# Side-chain swaps in a nanobody against a bacterial rhodanese-related sulfurtransferase

Target, a bacterial rhodanese-related sulfurtransferase: MVDLSMLDWLEEWYQGQCNGDWEHQYGIKIDTIDNPGWEVSIDLHGTRLYGRKFTDVRFQYDDEIDWFFVTIRDGTFNGVGGARNLSNIIGEFKKFVMDTQREIDQLDT

Starting nanobody, numbered sequentially rather than by an antibody scheme: EVQLVESGGGLVQPGGSLTLSCAASGSISRFQALAWYRQAPGKKRELVAGILKSGFEIYMDSVKGRFTISRDNAKNSVYLQMNSLRAEDTAVYYCAAAKAVFAIMRGKPDYWGQGTLVTVSS

A model of the two together, with the target as the first chain:
């Protein structure tokens, strides 16, 4: 089940990356996987997130509908998870964005 | 019924490289996930790397950046490129296949190979 507040947040983030160039080369992909679940890809190239430190998140592999894994590889945020975890995957992306913004703010001081 | 046969194990010095291969007796394109696991003496078998049908790659933290999983559907083969090997990488490595992604994540794939030994010692 998708958290509507998470979708609103993702839309705002996406709009914030649109600068007349990024959105023509990069983007967000959300797809289903067979054995039901979700796969999410978010391009980080050309964003403030590129090259930032990220610790992989691994959640609960005992339940086929309530599990997820997120990682960054080749400049792309990647998440995969069970059918009930799309909003949790997006939530991990949101956390990464917010953590990165806090780090940037501290360096500017 | 699919049989998985690993090869390429052996003795290697720390810092060295090794490529493991896994040959399947049938088409691997029908599996949702393919993986390598390892088991060191006295430890539980653990997922080392996985590759999903989409191309999504999964790595355990200690091998990320050093190991690469790949597959060749035309050759019905799965590979593990292991670079910058360390003594703690010493284990029996198992090829695995699953019809469900969750099965790989929970460590209960549908098919196992018999294993190939990798020893990293100076």
């Amino acid at each position: 089940m998708v958290d509507l507040s998470m979708l609103d947040w993702l839309e705002e983030w996406y709009q914030g990356q649109c600068n007349g160039d990024w959105e023509h080369q990069y983007g967000i992909k959300i797809d289903t996987i067979d054995n039901p679940g979700w796969e999410v890809s978010i391009d980080l190239h050309g964003t403030r997130l590129y090259g930032r430190k990220f610790t992989d998140v691994r959640f609960q592999y005992d339940d086929e509908i309530d599990w997820f894994f997120v990682t960054i590889r080749d400049g792309t945020f990647n998440g995969v998870g069970g059918a009930r975890n799309l909003s949790n995957i997006i939530g991990e992306f949101k956390k990464f964005v917010m953590d990165t913004q806090r780090e940037i703010d501290q360096l500017d001081t | 019924e699919v049989q998985l046969v690993e090869s390429g194990g052996g003795l290697v010095q720390p810092g060295g490289s090794l490529t493991l291969s896994c040959a399947a007796s049938g088409s691997i394109s029908r599996f949702q996930a393919l993986a390598w696991y390892r088991q060191a003496p006295g430890k539980k078998r653990e997922l080392v790397a996985g590759i999903l049908k989409s191309g999504f790659e999964i790595y355990m933290d200690s091998v990320k950046g050093r190991f690469t999983i790949s597959r060749d559907n035309a050759k019905n083969s799965v590979y593990l490129q292991m670079n910058s090997l360390r003594a703690e990488d010493t284990a029996v490595y198992y090829c695995a296949a699953a019809k469900a992604v969750f099965a790989i994540m929970r460590g209960k794939p549908d098919y196992w190979g018999q294993g190939t030994l990798v020893t990293v010692s100076s």

All structures and binding effects described here are computed predictions, not measurements.

## Round 1: F102Y

The binder's Phe102, in CDR3, lies against target Trp67 and the loop from Tyr61 to Glu64. In predicted binding, F102Y roughly matches the starting design and is not kept. Tyr102 hydrogen-bonds to the backbone of target Tyr61 and Asp63 but packs against less of the loop, so gain and loss may cancel.

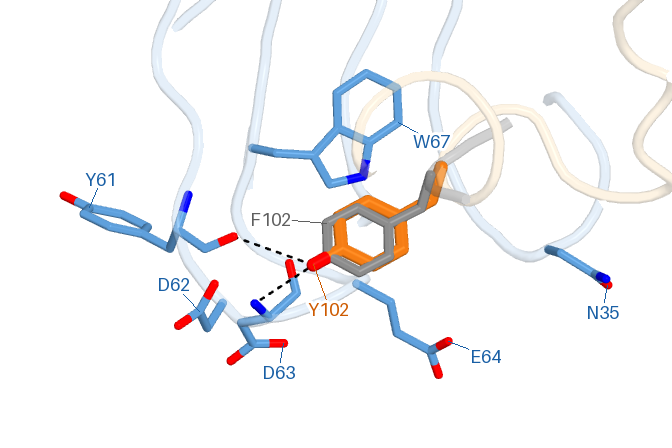
F102Y beside target Tyr61, Asp63 and Trp67, with the old side chain gray, the new one orange and target residues blue. Throughout, dashed lines are the polar contacts of just the one model drawn; the description keeps to bonds found in a majority of the models.

## Round 2: V101L

Val101, in CDR3, touches target Ile33 and Trp67. With V101L, the modelled complex stays about as stable as before, so valine remains. Leu101 exchanges target Ile33 for Val80 and gains a backbone hydrogen bond to Asn35, while binder Gln32 leaves target Asp34. The larger side chain seems merely to redistribute contacts.

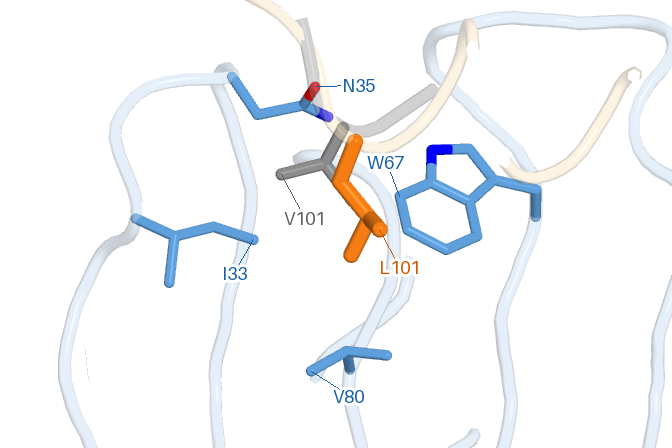
V101L with target Ile33, Asn35, Trp67 and Val80.

## Round 3: F102H

Histidine replaces the Phe102 ring that rests on the target's acidic loop and Trp67. The F102H variant is predicted to bind much the same and is set aside. His102 retains target Glu64 and Trp67 and adds a backbone hydrogen bond to Asn35, suggesting that broad coverage of the loop is dispensable.

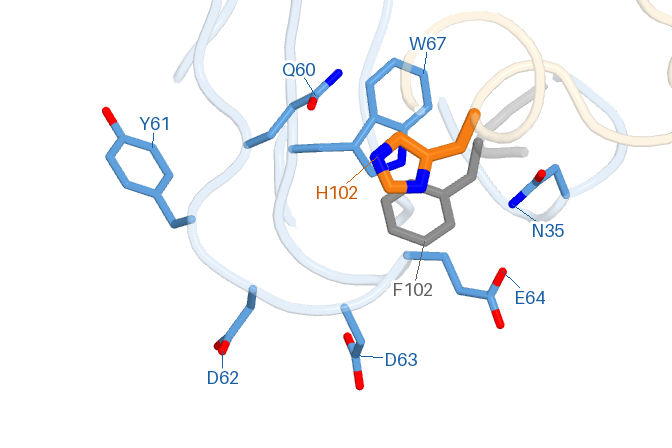
F102H with target Asn35, Glu64 and Trp67.

## Round 4: S54N/V101W

Ser54, in CDR2, hydrogen-bonds to target Glu39, and Val101 meets target Ile33 and Trp67. With S54N/V101W applied, predicted binding is greatly reduced, and both swaps are dropped. No reliable binding arrangement emerges. Tryptophan may be too bulky here, but its effect cannot be separated from that of Asn54.

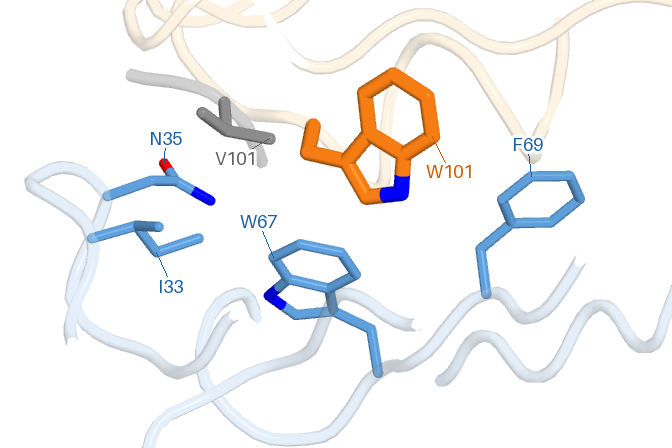
V101W with target Ile33, Asn35, Trp67 and Phe69.

## Round 5: V101L/F102M

These CDR3 neighbours, Val101 and Phe102, both contact target Trp67. The computed affinity of V101L/F102M trails that of the starting design, which stands. Both new residues still reach Trp67, but Met102 trades the target's Tyr61–Glu64 stretch for Gln60, and binder Ala100 and Met105 lose target Asn35 and Trp67, respectively. Thinner CDR3 packing may contribute.

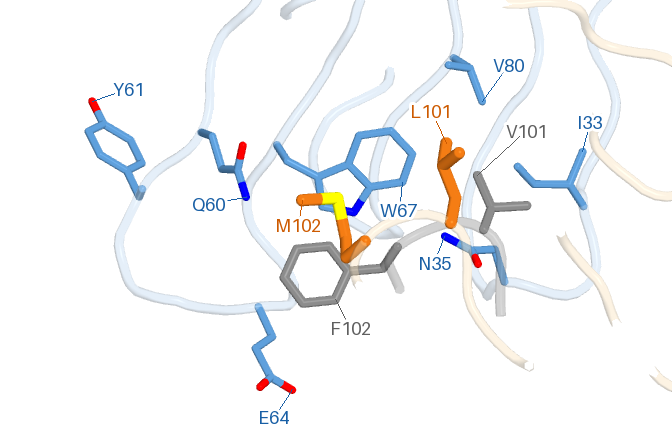
V101L/F102M with target Asn35, Gln60 and Trp67.

## Round 6: F56Y/F102T

Phe56, in CDR2, covers target strand residues Glu39, Phe69, Thr71 and Asn78 to Val80, while Phe102 lies on the acidic loop. The computed outcome of F56Y/F102T is strongly negative for binding, and the pair is discarded. The nanobody cannot be placed with confidence, so contacts offer no explanation.

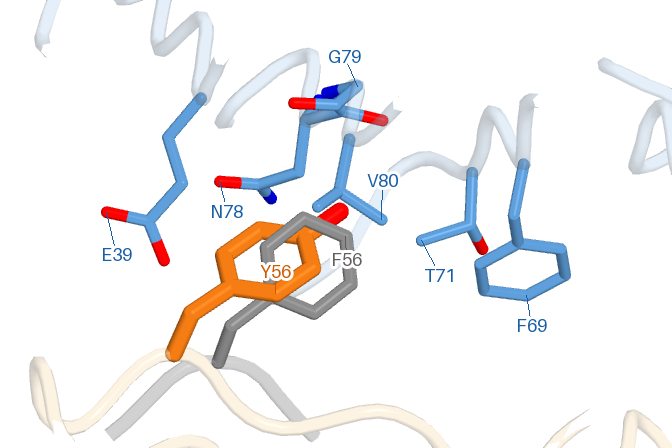
F56Y with target Glu39, Phe69, Thr71 and Asn78.

## Round 7: V101I/F102M

Val101 touches target Ile33, Phe102 touches the acidic loop, and they share target Trp67. V101I/F102M about matches the starting design in predicted binding and is not adopted. Contacts resemble those of round 5, although Ile101 also packs against target Asn35. With Met102 present, a β-branched residue may fit position 101 better than leucine.

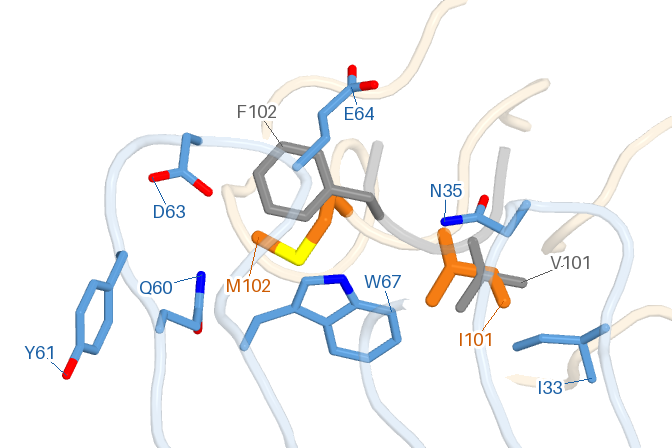
V101I/F102M with target Ile33, Asn35, Gln60 and Trp67.

## Round 8: F56L

Leucine replaces the Phe56 ring that spans the target's strands, including Glu39, Phe69 and Asn78. Owing to F56L, the complex is predicted to strengthen, making this the best design so far. Leu56 touches only target Asn78, and binder Tyr59 gains packing against target Arg73. The contacts alone do not explain the gain; perhaps the rigid ring fits this surface awkwardly.

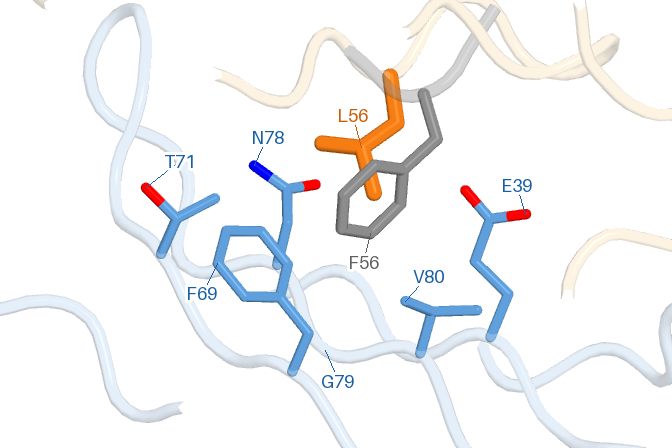
F56L with target Glu39, Phe69, Asn78 and Val80.

## Round 9: L56M/I58M

In CDR2, Leu56 contacts target Asn78, and Ile58 contacts target Phe69. The L56M/I58M variant is predicted to bind better, and both swaps are carried forward. Met56 reaches target Phe69, Asn78, Gly79 and Val80, while Met58 keeps Phe69. A flexible chain plausibly covers the strands without a ring's bulk, though either swap could be responsible.

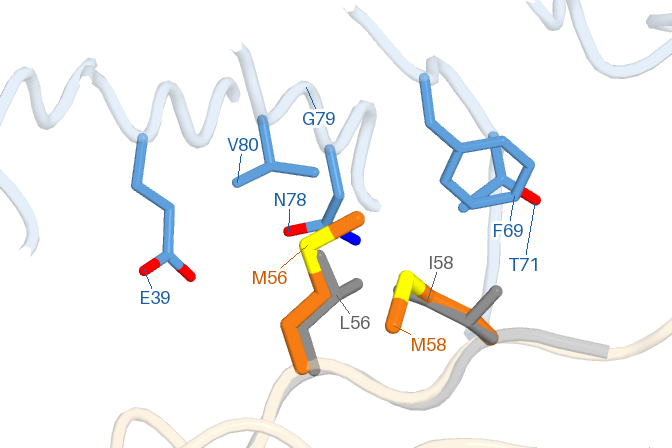
L56M/I58M with target Phe69, Asn78, Gly79 and Val80.

## Round 10: S54Y/M56F

Ser54 hydrogen-bonds to target Glu39, and Met56 lies across target Phe69 and Asn78 to Val80. With S54Y/M56F applied, expected binding falls sharply, and neither swap is kept. Tyr54 preserves the hydrogen bond, but Phe56 sits on target Phe69, Val70 and Thr71, and binder Leu52 loses target Val80. The two rings probably push CDR2 out of position.

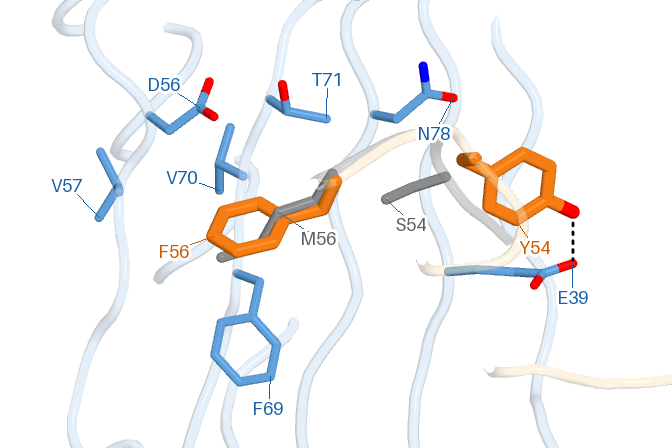
S54Y/M56F, with the old binder overlaid on the new pose, near target Glu39, Phe69, Val70 and Thr71.

## Round 11: L52D/Y59F

In CDR2, Leu52 rests on target Val80, and the Tyr59 backbone hydrogen-bonds to target Arg58. The predicted affinity of L52D/Y59F falls far below that of the best design so far, which is retained. The model yields no trustworthy complex. A charge beside hydrophobic Val80 is a plausible cause, but Y59F may also contribute.

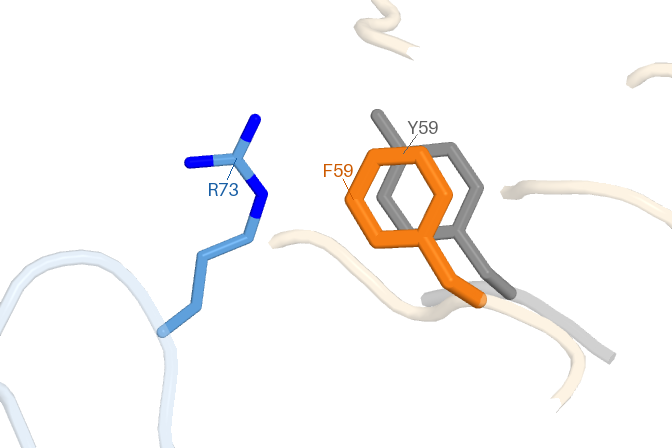
Y59F with target Arg73.

## Round 12: F102N/R106Q

In CDR3, Phe102 covers the target's acidic loop and Trp67, whereas Arg106 only grazes target Tyr61. The computed outcome of F102N/R106Q is positive for binding, and it becomes the best design so far. Asn102 hydrogen-bonds to target Asn35 and keeps Trp67, Gln106 hydrogen-bonds to the target's Tyr61 backbone, and Val101 gains target Val80. Together these appear to outweigh the losses, which include a salt bridge between binder framework Asp61 and target Arg58.

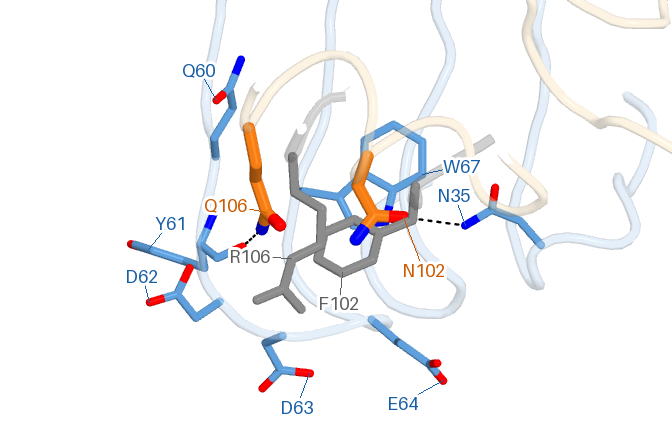
F102N/R106Q with target Asn35, Tyr61 and Trp67.

## Round 13: Y59R/N102D

Tyr59 contacts target Arg58 and Arg73, and Asn102 contacts target Asn35 and Trp67. In predicted binding, Y59R/N102D greatly underperforms the best design so far and is dropped. Arg59 loses the backbone hydrogen bond to target Arg58 and brings positive charge close to Arg73. Asp102 keeps both partners and adds a backbone hydrogen bond to target Gln60. Repulsion at position 59 seems likely, although an acid near the acidic loop may also cost something.

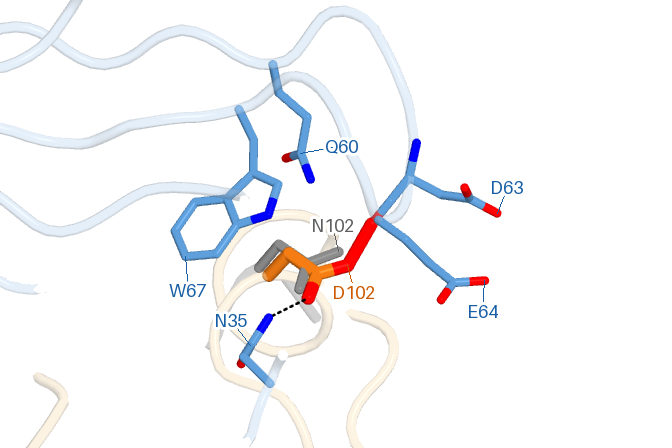
N102D with target Asn35, Gln60, Glu64 and Trp67.

## Round 14: M56Y

Met56 packs against target Phe69, Asn78, Gly79 and Val80. Owing to M56Y, the modelled complex weakens considerably, so methionine stays. Tyr56 touches only target Glu39 and Asn78. Its rigid, polar-tipped ring apparently cannot settle onto the hydrophobic patch that methionine reaches.

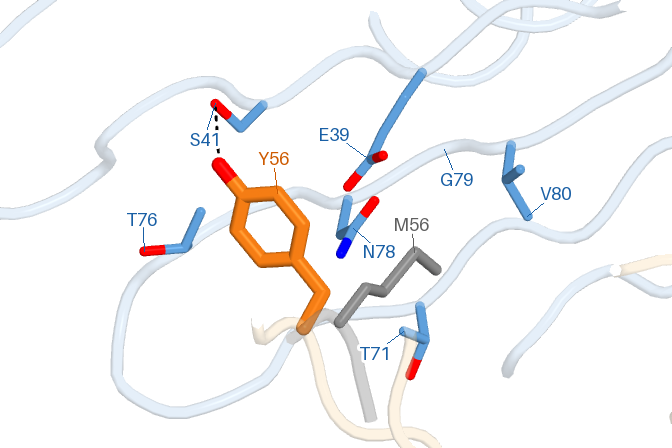
M56Y with target Glu39, Asn78, Gly79 and Val80.

## Round 15: L52F/N102V

Leu52 meets target Val80, while Asn102 hydrogen-bonds to target Asn35 and touches Trp67. The L52F/N102V variant is predicted to bind far worse and is rejected. Phe52 hardly reaches Val80, Val102 lies against target Glu64 and Trp67 without the hydrogen bond, and binder Met105 loses Trp67. Losses in both binder loops probably add up.

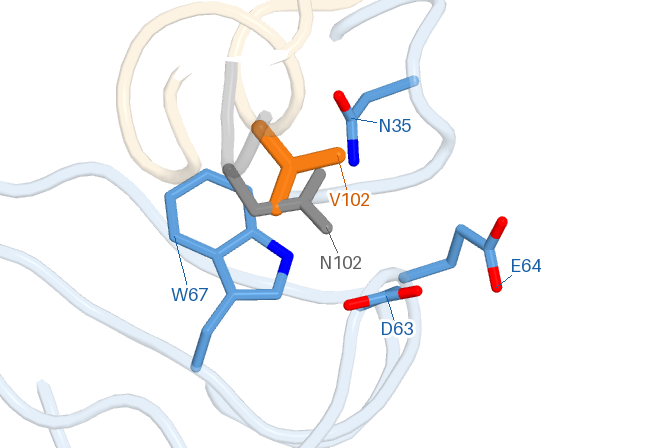
N102V with target Asn35, Glu64 and Trp67.

## Round 16: Q106H

Gln106 hydrogen-bonds to the backbone of target Tyr61. With Q106H applied, predicted binding is essentially maintained, and glutamine remains. His106 instead hydrogen-bonds to and packs against target Asp63, suggesting that one polar link to this loop can replace another.

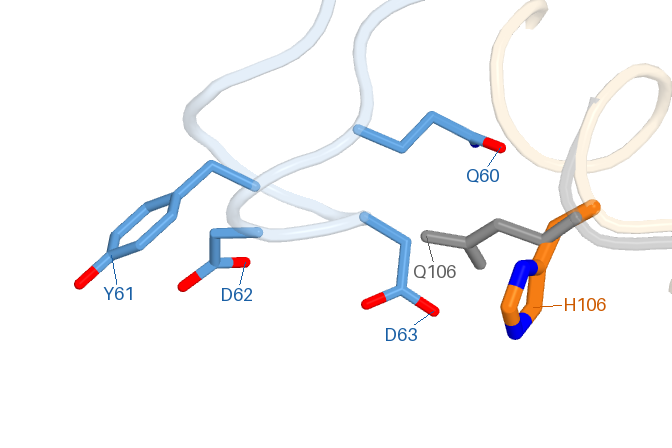
Q106H with target Tyr61, Asp62 and Asp63.

## Round 17: L52E

Leu52 makes a hydrophobic contact with target Val80. The expected affinity of L52E lags far behind that of the best design so far, and the swap is discarded. Glu52 loses Val80 and sits near target Glu39, so charge repulsion probably compounds the lost packing.

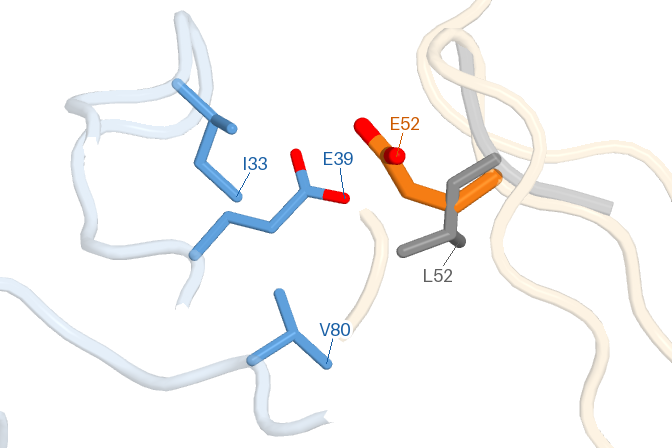
L52E with target Ile33, Glu39 and Val80.

## Round 18: M56H/Q106L

Met56 covers the patch around target Phe69 and Val80, and Gln106 bonds to the target's Tyr61 backbone. The computed outcome of M56H/Q106L is strongly negative for binding, and neither swap is retained. His56 hydrogen-bonds to target Glu39, Ser41 and Asn78 but leaves the hydrophobic patch, while Leu106 trades its hydrogen bond for contact with target Gln60. The new polar bonds seemingly cannot repay these losses.

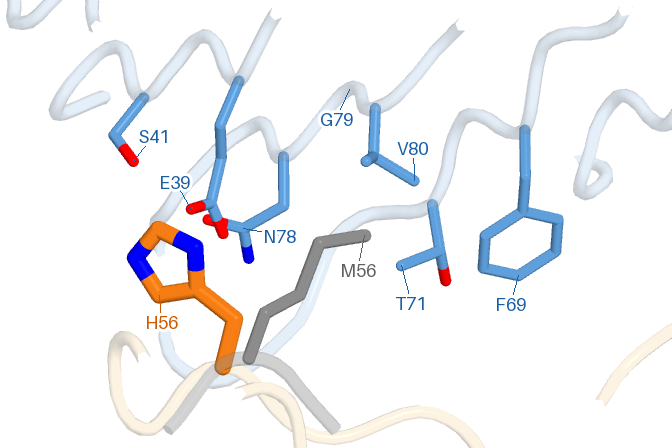
M56H with target Glu39, Ser41, Phe69 and Asn78.

## Round 19: L52F

Phenylalanine replaces Leu52, the partner of target Val80, with no accompanying swap. L52F underperforms the best design so far in predicted binding and is not kept. Phe52 only brushes target Glu39 and Val80, suggesting that shape matters here as well as hydrophobicity. The milder loss than in round 15 implies that N102V adds to the cost there.

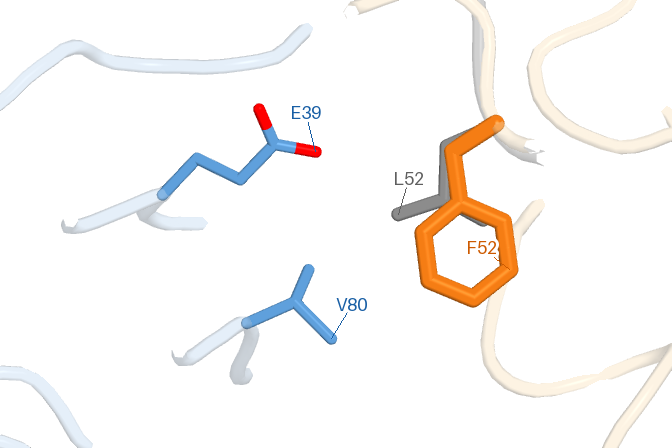
L52F with target Glu39 and Val80.

## The best design and what the target favors

The best design overall comes from round 12 and carries F56M/I58M/F102N/R106Q. It is predicted to bind far better than the starting nanobody, with a confidently modelled interface.

Final nanobody: EVQLVESGGGLVQPGGSLTLSCAASGSISRFQALAWYRQAPGKKRELVAGILKSGMEMYMDSVKGRFTISRDNAKNSVYLQMNSLRAEDTAVYYCAAAKAVNAIMQGKPDYWGQGTLVTVSS

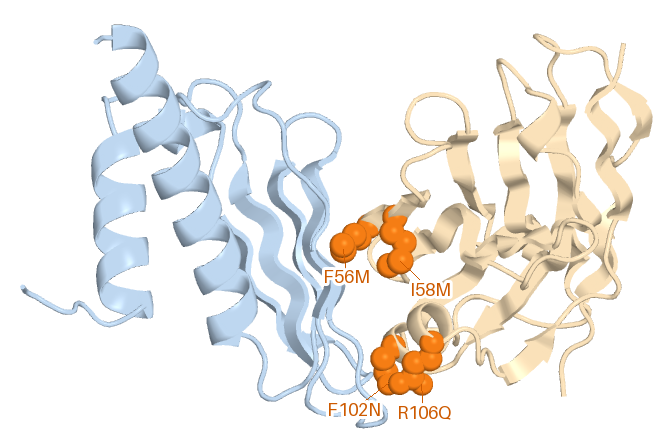
The final complex, with the target pale blue, the binder pale orange and side chains that differ from the start as orange spheres.

On the target's strands, the predictions favor non-aromatic hydrophobic side chains from CDR2: Leu52 on target Val80, Met56 across Phe69 and Asn78 to Val80, and Met58 on Phe69. Polar contacts surround this patch. Binder Ser54 and the Tyr59 backbone hydrogen-bond to target Glu39 and Arg58, respectively, while binder Glu57 and framework Lys64 form salt bridges with target Arg73 and Asp56.

In CDR3, they favor Val101 and Met105 against target Trp67, along with neutral hydrogen-bonding residues: Asn102 for target Asn35, and glutamine or histidine at 106 for the acidic loop.

The predictions disfavor aromatic rings at binder position 56, and an acid or phenylalanine at 52. Larger residues at 54, arginine at 59 and tryptophan at 101 also look unfavorable, though that evidence comes only from paired swaps.